# Designing an antibody Fv against an XRE family transcriptional regulator

How can a binder hold a surface that mixes charged, polar and oily groups, when every polar group it buries must give up water? This site, on an XRE family transcriptional regulator from the Terrabacteria group, poses that problem. All structures and binding changes here come from computation, not experiment.

Target sequence: MKSYNEIIRELREDNDKTQKEIADYLGTTQQVYSRYEKGENEMPIRHIISLCKYYNVSSDYILGLTSKL

Starting design: VH: QVQLVESGGGVVQPGRSLRLSCAASGFDFSVAKAHWVRQAPGKGLEWVAVIYIVNDSPSYIESVKGRFTISRDNSKNTLYLQMNSLRVEDTAVYYCALENSLFSPRSQNWGQGTLVTVSS VL: DVVMTQSPLSLAVTLGQPASISCRSTQSLEKDDGTIRLNWFQQRPGQSPRRLIYKVSNRDSGVPDRFSGSESGTDFTLKISRVEAEDVGLYYCMQDVQTPYTFGQGTKVEIK

Co-folded model of the target and the binder:
């Protein structure tokens, strides 16, 4: 089973986005976003919500609770 | 099991249009970037277009911009390539491909291809 | 556009022996996450292409471990540790660091 940090990394890669582009959407820095993807810092719920909207996927998908969007 | 099936190829005169389809089964297109890649007879691979999840945004090689349109219909689980103003140099086998991240390790799936021949 | 240059363009190998294919890019293939976006594809005679390797060295699902990839700067290598009869075909490197994505010219692998 994939962790949420692996899932958000794959979503970004599958959309050919840089970490900076996602960080800009979230209103944070590339360095802060990079640590979320590495699992070094836990992502706040507001950012998880923003990524669900950005990628048009369910929170269950991002949180690793389902393999379906 | 993921399967991709291309259709819509054929023989057409220059300046005409064709619409290619790529029907997916066993996988949901809405989770992955999808591509069209072509191969002219006896030649190498050439990437043509990609469509992303985010806003269905597309990107194309320069030689097809303004003539080709990549799109998808998630309700039909189908990728399309609308090819207008076809030229002889567009003659190729057209493959669809998508990234499948449901498995570990990741995989990329390809269709069998559909032949487009543009000749007078 | 990023240009990918393969060598050799043709390679004849003895069954069971190693094979090596090189690819060079005109610029860095590194994204801001530190990953390097170089892929390898195989196309057997009469078949669709198949991705073997992504991000330099990660094998796609179902790809045998005799295939491996490596990099040094903008030079990339695909190795087949022991060539089998089923490995005959065309091999392409491809960058997906930026659009337009670009393939190398291809390397034809044949068994002697």

Numbering is sequential along each chain. Binder residues are marked VH or VL, and unmarked residues are the target's. Each round is compared with the working design, the best so far.

## The CDR-H2 loop

Problem 1. VH Tyr52 rests against Asn15 and Asp16, hydrogen bonding to the latter. Is binding better after VH Tyr52 to Phe, or not?

Solution. Not better; predicted binding is about unchanged, and tyrosine stays. Phenylalanine keeps the packing without the hydrogen bond, suggesting that the hydroxyl adds little.

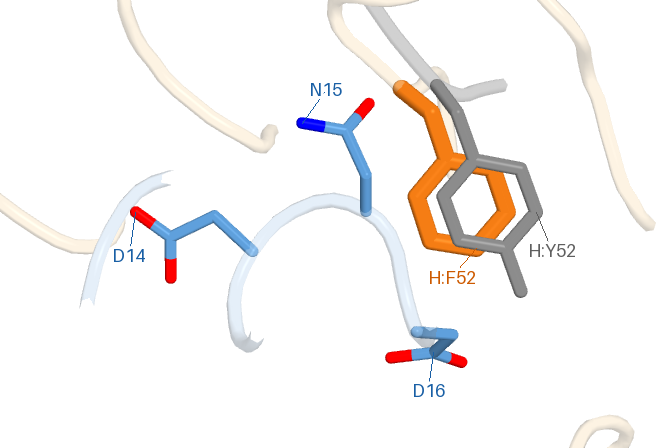
VH Tyr52 to Phe near Asp14, Asn15 and Asp16, with the old side chain gray, the new one orange and target residues blue. Each close-up shows one of several predicted models, with close polar atoms joined by dashes; some don't hold up in repeat predictions, and the text doesn't count them.

Problem 2. VH Asn55, in CDR-H2, has no lasting target contact. Does VH Asn55 to Ile confer improved recognition?

Solution. Yes, predicted recognition improves, and the substitution is kept. Isoleucine settles against Asn15, Lys17, Tyr54 and Tyr55. Covering the tyrosines with a hydrophobic side chain probably outweighs the loss of neighbouring backbone hydrogen bonds to Asn15.

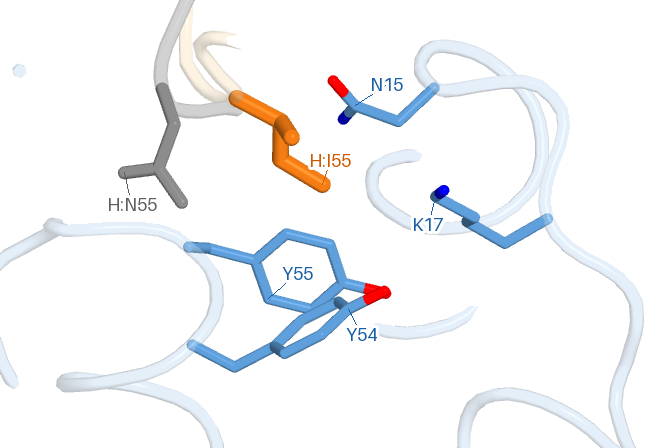
VH Asn55 to Ile near Asn15, Lys17, Tyr54 and Tyr55, with the old binder laid onto the new pose.

## Across the VH and VL loops

Problem 3. VH Ser57 grazes Lys17, and VH Arg106 forms a salt bridge with Asp14. VL Asp32, in CDR-L1, lies against Thr18 and Gln19, hydrogen bonds to the backbone of Gln19 and Lys20, and bonds through its own backbone to Gln30. How do VH Ser57 to Gly, VH Arg106 to Lys and VL Asp32 to Asn affect recognition?

Solution. Predicted recognition suffers greatly, and the set is dropped. No reliable binding arrangement emerges, so contacts cannot assign the blame.

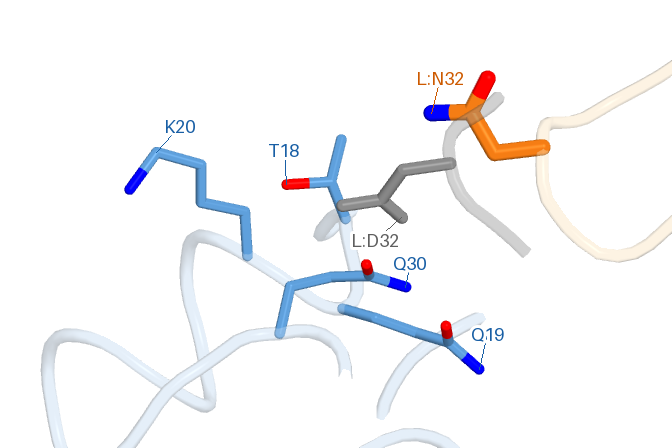
VL Asp32 to Asn near Thr18, Gln19, Lys20 and Gln30.

Problem 4. VH Tyr52 bonds to Asp16, and VL Asp32 to the backbone of Gln19 and Lys20. Do VH Tyr52 to Phe and VL Asp32 to Val impair binding?

Solution. Yes, predicted binding is severely impaired, and neither is kept. The complex cannot be placed with confidence. Since phenylalanine was tolerated earlier, suspicion falls on valine, whose side chain cannot hydrogen bond.

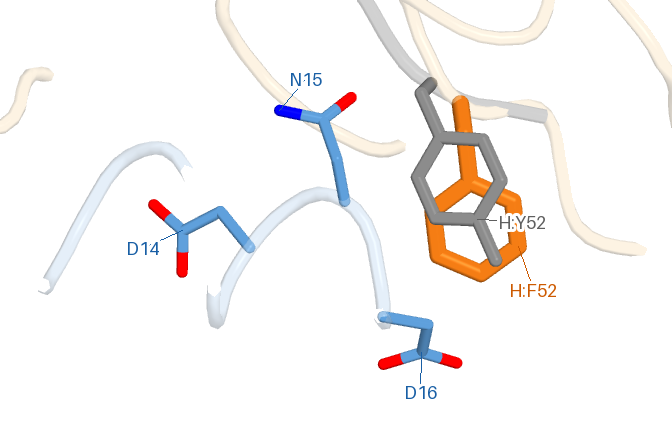
VH Tyr52 to Phe near Asp14, Asn15 and Asp16.

Problem 5. VH Tyr52 still bonds to Asp16, VH Leu102 in CDR-H3 brushes Lys2 and Tyr61, and VL Val97 has no steady partner. Is binding better after VH Tyr52 to Arg, VH Leu102 to Ile and VL Val97 to Ile?

Solution. Predicted binding is better, yes, and all three are carried forward. Arginine retains the packing and forms a salt bridge with Asp16. VH Ile102 nestles against Ile7, Glu10 and Tyr61, its backbone bonding to Lys2, while VL Ile97 stays out of contact. Charge pairing and closer packing could both help.

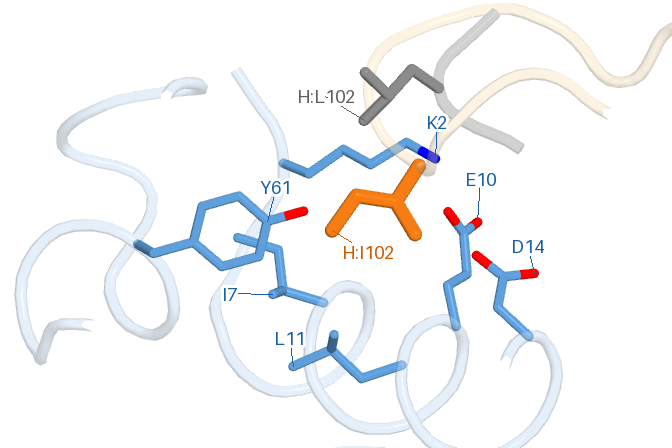
VH Leu102 to Ile near Lys2, Ile7, Glu10 and Tyr61.

Problem 6. VH Phe103 sits against Ile7, Tyr61 and Ser67, VL Asp32 holds the backbone of Gln19 and Lys20, and VL Tyr101 hydrogen bonds to Asp16. Do VH Phe103 to Tyr, VL Asp32 to Ile and VL Tyr101 to Ser confer improved recognition?

Solution. No, predicted recognition worsens sharply, and all are discarded. VH Tyr103 keeps the packing, reaches Thr66 and bonds to the backbone of Tyr61. However, VL Ile32 only skims Gln30 and VL Ser101 loses Asp16, making the VL changes the likelier cause.

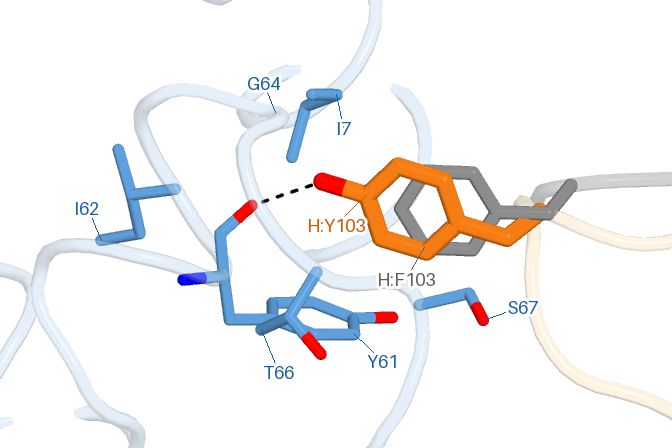
VH Phe103 to Tyr near Ile7, Tyr61, Thr66 and Ser67.

Problem 7. VH Ile55 contacts Asn15 and Tyr55, VH Phe103 contacts Ile7, Tyr61 and Ser67, and VL Asp32 retains its backbone partners. What do VH Ile55 to Val, VH Phe103 to Ile and VL Asp32 to Ser do to recognition?

Solution. Predicted recognition suffers badly, so the working design stands. The binder shifts, and all three smaller side chains make faint contact or none. Lost packing and lost hydrogen bonds may both contribute.

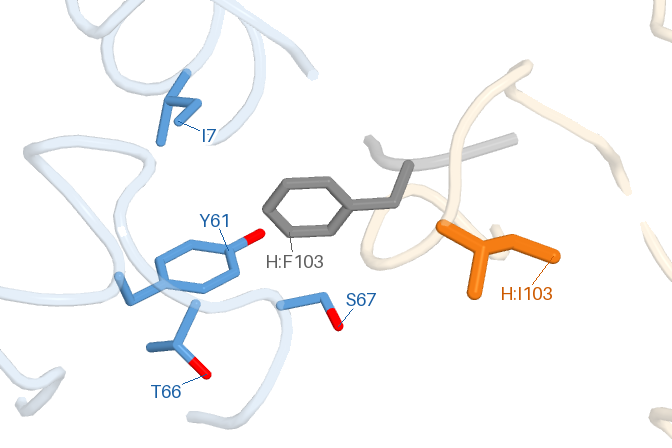
VH Phe103 to Ile near Ile7, Tyr61, Thr66 and Ser67.

## The heavy-chain face

Problem 8. VH Ile53 and VH Ser57, both in CDR-H2, lack steady contacts. Do VH Ile53 to Thr and VH Ser57 to Asp impair binding?

Solution. No, predicted binding improves, and both are kept. Threonine hydrogen bonds to Asn15 through side chain and backbone, while aspartate just reaches Lys17. Elsewhere, VH Val54 regains its backbone bond to Asn15 and VH Asp28 pairs with Lys68. Satisfying the Asn15 amide is a plausible reason, though neither substitution is tested alone.

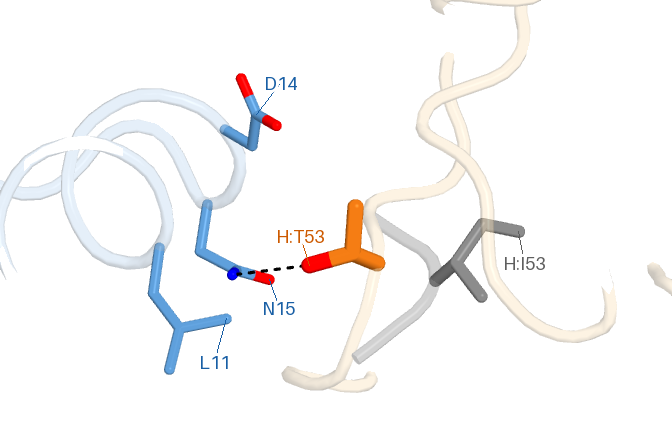
VH Ile53 to Thr near Leu11, Asp14 and Asn15.

Problem 9. VH Val54 fits among Leu11, Tyr55, Val57 and Leu69. VH Ile102 and VH Phe103 both lean on Ile7 and Tyr61. Is binding better after VH Val54 to Trp, VH Ile102 to Asn and VH Phe103 to Trp?

Solution. It is predicted to be far worse, and none is kept. No dependable complex forms in the model. The tryptophans may crowd these patches, or asparagine may be too polar.

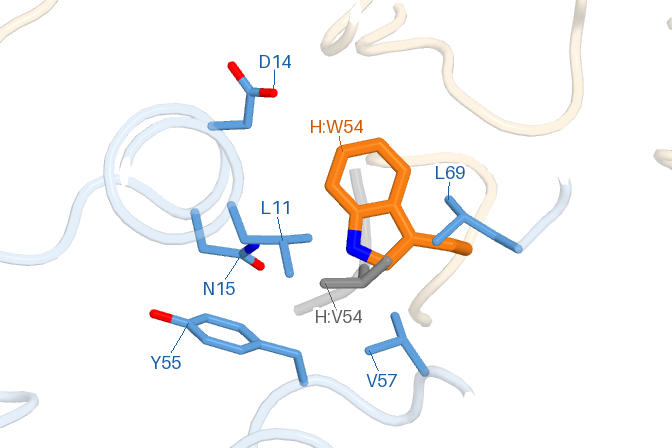
VH Val54 to Trp near Leu11, Tyr55, Val57 and Leu69.

## The third loops and CDR-L1

Problem 10. VL Asp96 and VL Gln98, in CDR-L3, make no lasting target contact. Do VL Asp96 to Thr and VL Gln98 to Lys confer improved recognition?

Solution. No; predicted recognition is essentially unaffected, and neither is adopted. The new residues also miss the target. The VH Asp28 bridge to Lys68 disappears, apparently at little cost.

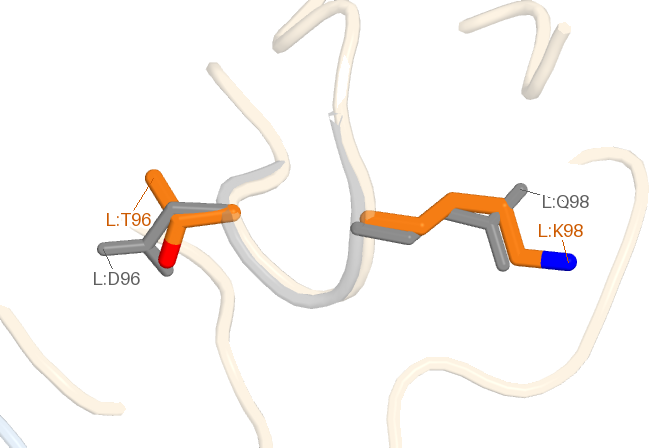
VL Asp96 to Thr and VL Gln98 to Lys, with no target residue close enough to draw.

Problem 11. VH Glu99 and VH Asn100, in CDR-H3, have no steady target partners. How do VH Glu99 to Asn and VH Asn100 to Gly affect recognition?

Solution. Predicted recognition looks much the same, so the working design stands. Neither replacement engages the target, and the Lys68 bridge again seems dispensable.

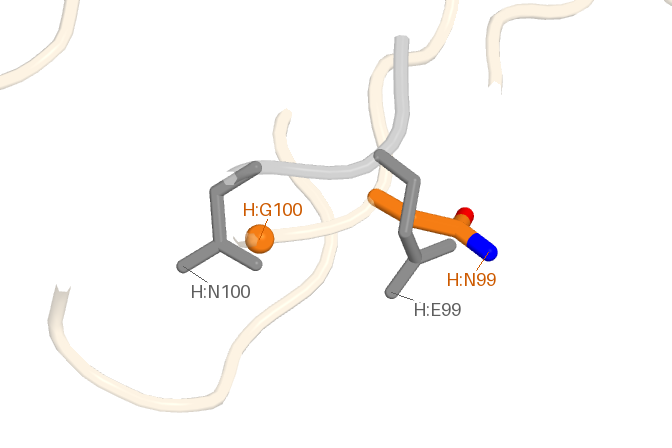
VH Glu99 to Asn and VH Asn100 to Gly, with no target residue close enough to draw.

Problem 12. VL Asp96 sits clear of the target. Does VL Asp96 to Thr alone impair binding?

Solution. No; predicted binding is left about intact, and aspartate stays. Threonine makes no contact either, so this charge appears unimportant.

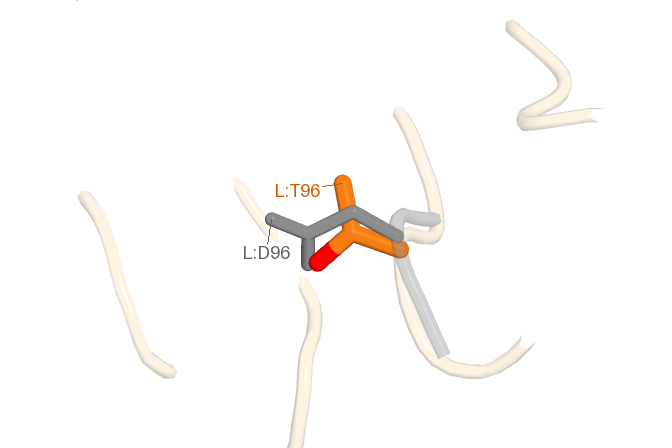
VL Asp96 to Thr, with no target residue close enough to draw.

Problem 13. VL Lys31 touches Thr18 and bonds to the backbone of Lys17, but lies near the positive Arg12. VH Asn100 and VL Gln98 lack target partners. Is binding better after VH Asn100 to Gly, VL Lys31 to Leu and VL Gln98 to Lys?

Solution. Not better; the prediction hardly moves, and none is kept. Leucine only brushes Arg12 and Thr18, and the others remain out of contact. Relieved repulsion may offset the lost hydrogen bond.

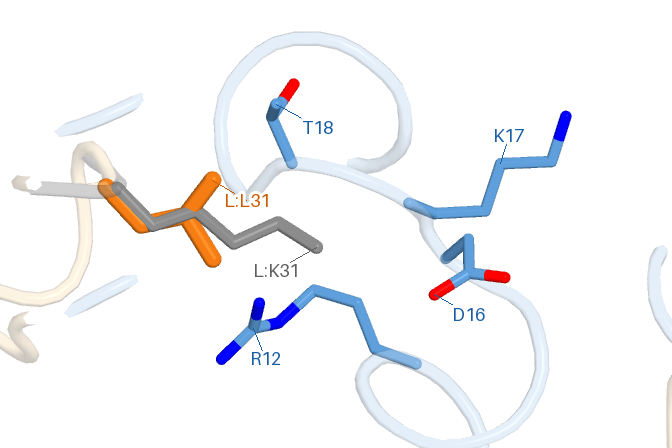
VL Lys31 to Leu near Arg12, Lys17 and Thr18.

## Around Asn15, the CDR-H3 loop and Gln19

Problem 14. VH Thr53 bonds to Asn15, while VH Ile55 covers Asn15, Lys17, Tyr54 and Tyr55. Do VH Thr53 to Arg and VH Ile55 to Asp confer improved recognition?

Solution. No, predicted recognition worsens, and both are dropped. Arginine reaches Val57 and bonds to the backbone of Tyr55 and Asn56, but aspartate merely grazes Asn15. Losing isoleucine's hydrophobic packing is a likely cause, consistent with round 2.

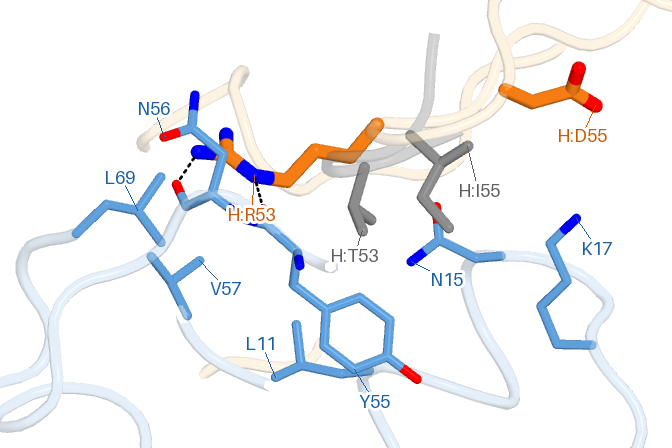
VH Thr53 to Arg and VH Ile55 to Asp near Asn15, Lys17, Tyr55, Asn56 and Val57.

Problem 15. VH Asn100 holds nothing on the target. What does VH Asn100 to Gly alone do to recognition?

Solution. Predicted recognition is essentially the same, and asparagine stays. Glycine has no target contact either, so there seems little to gain or lose.

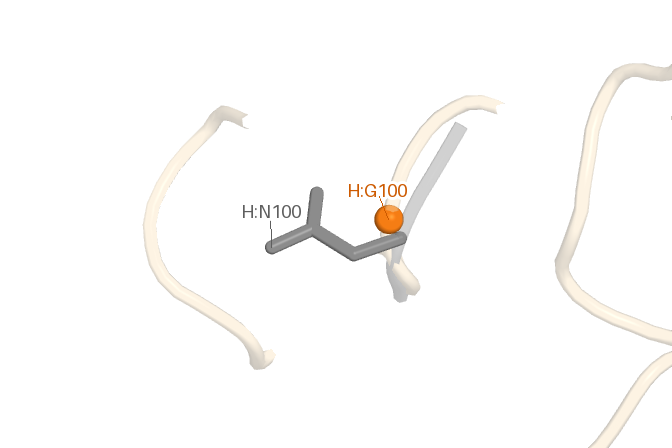
VH Asn100 to Gly, with no target residue close enough to draw.

Problem 16. VH Arg52 lies along Asn15 and Asp16, forming a salt bridge with the latter. Does VH Arg52 to Tyr impair binding?

Solution. Yes, predicted binding is impaired, and arginine stays. Tyrosine preserves the packing but offers only a neutral hydrogen bond, and the Lys68 bridge lapses too. Since tyrosine and phenylalanine performed alike, positive charge is probably what Asp16 rewards.

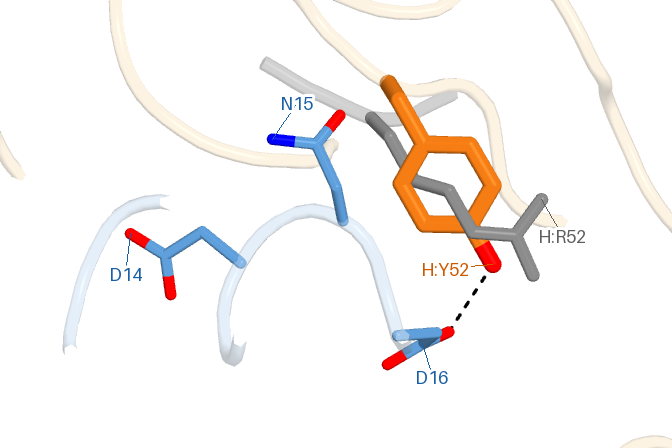
VH Arg52 to Tyr near Asp14, Asn15 and Asp16.

Problem 17. VL Asp32 still contacts Thr18, Gln30 and the backbone of Gln19 and Lys20. Is binding better after VL Asp32 to Asn alone?

Solution. It is predicted to be far worse, and aspartate stays. Despite its similar size, asparagine keeps only a faint touch on Gln30, and neighbouring VL contacts with Thr18 and Arg12 loosen. Gln19 and Lys20 begin a helix, where exposed backbone NH groups likely favor a negatively charged acceptor. That would also fit the failed rounds containing valine, isoleucine or serine here.

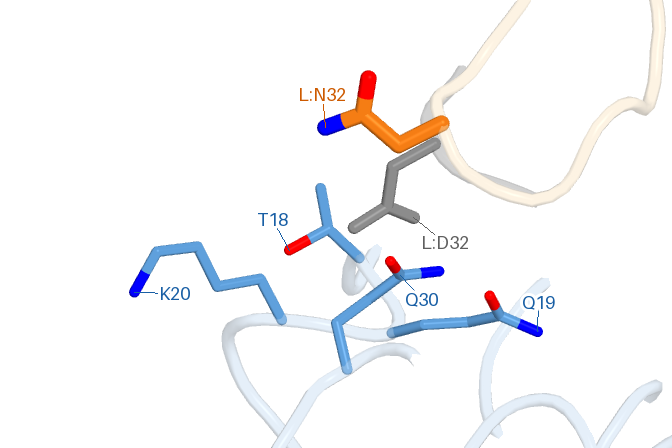
VL Asp32 to Asn near Thr18, Gln19, Lys20 and Gln30.

## The whole interface

The best design comes from round 8 and is predicted to bind far better than the start. It carries VH Tyr52 to Arg, Ile53 to Thr, Asn55 to Ile, Ser57 to Asp and Leu102 to Ile, plus VL Val97 to Ile.

Final design: VH: QVQLVESGGGVVQPGRSLRLSCAASGFDFSVAKAHWVRQAPGKGLEWVAVIRTVIDDPSYIESVKGRFTISRDNSKNTLYLQMNSLRVEDTAVYYCALENSIFSPRSQNWGQGTLVTVSS VL: DVVMTQSPLSLAVTLGQPASISCRSTQSLEKDDGTIRLNWFQQRPGQSPRRLIYKVSNRDSGVPDRFSGSESGTDFTLKISRVEAEDVGLYYCMQDIQTPYTFGQGTKVEIK

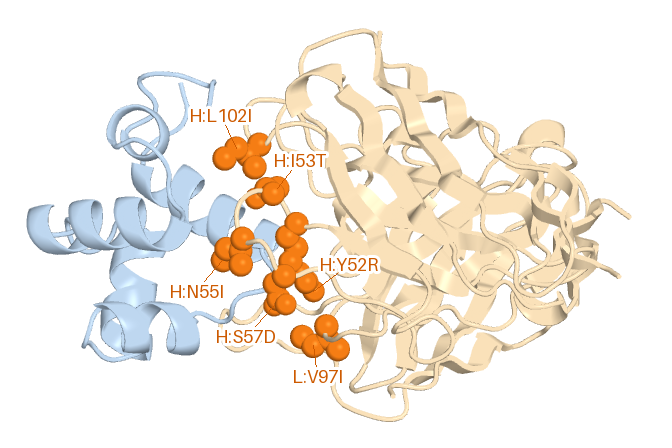
The final complex, with the target pale blue, the binder pale orange and side chains that differ from the start as orange spheres.

The predictions most clearly favor aspartate at VL 32 facing the backbone of Gln19 and Lys20, arginine at VH 52 against Asp16, and a hydrophobic isoleucine at VH 55 over Tyr54 and Tyr55. Grouped substitutions give weaker support to a small hydrogen-bonding residue at VH 53 beside Asn15, a compact hydrophobe at VH 54, and isoleucine and phenylalanine at VH 102 and 103 against Ile7 and Tyr61. Salt bridges to Arg12, Glu13 and Asp14 complete the modelled interface.

The predictions argue against neutralizing VL Asp32, removing the positive charge at VH 52, or making VH 55 polar, and they suggest caution with bulky residues in the hydrophobic patches. Little is expected from changing VH 99 and 100 or VL 96 and 98, where no side chain tried engages the target.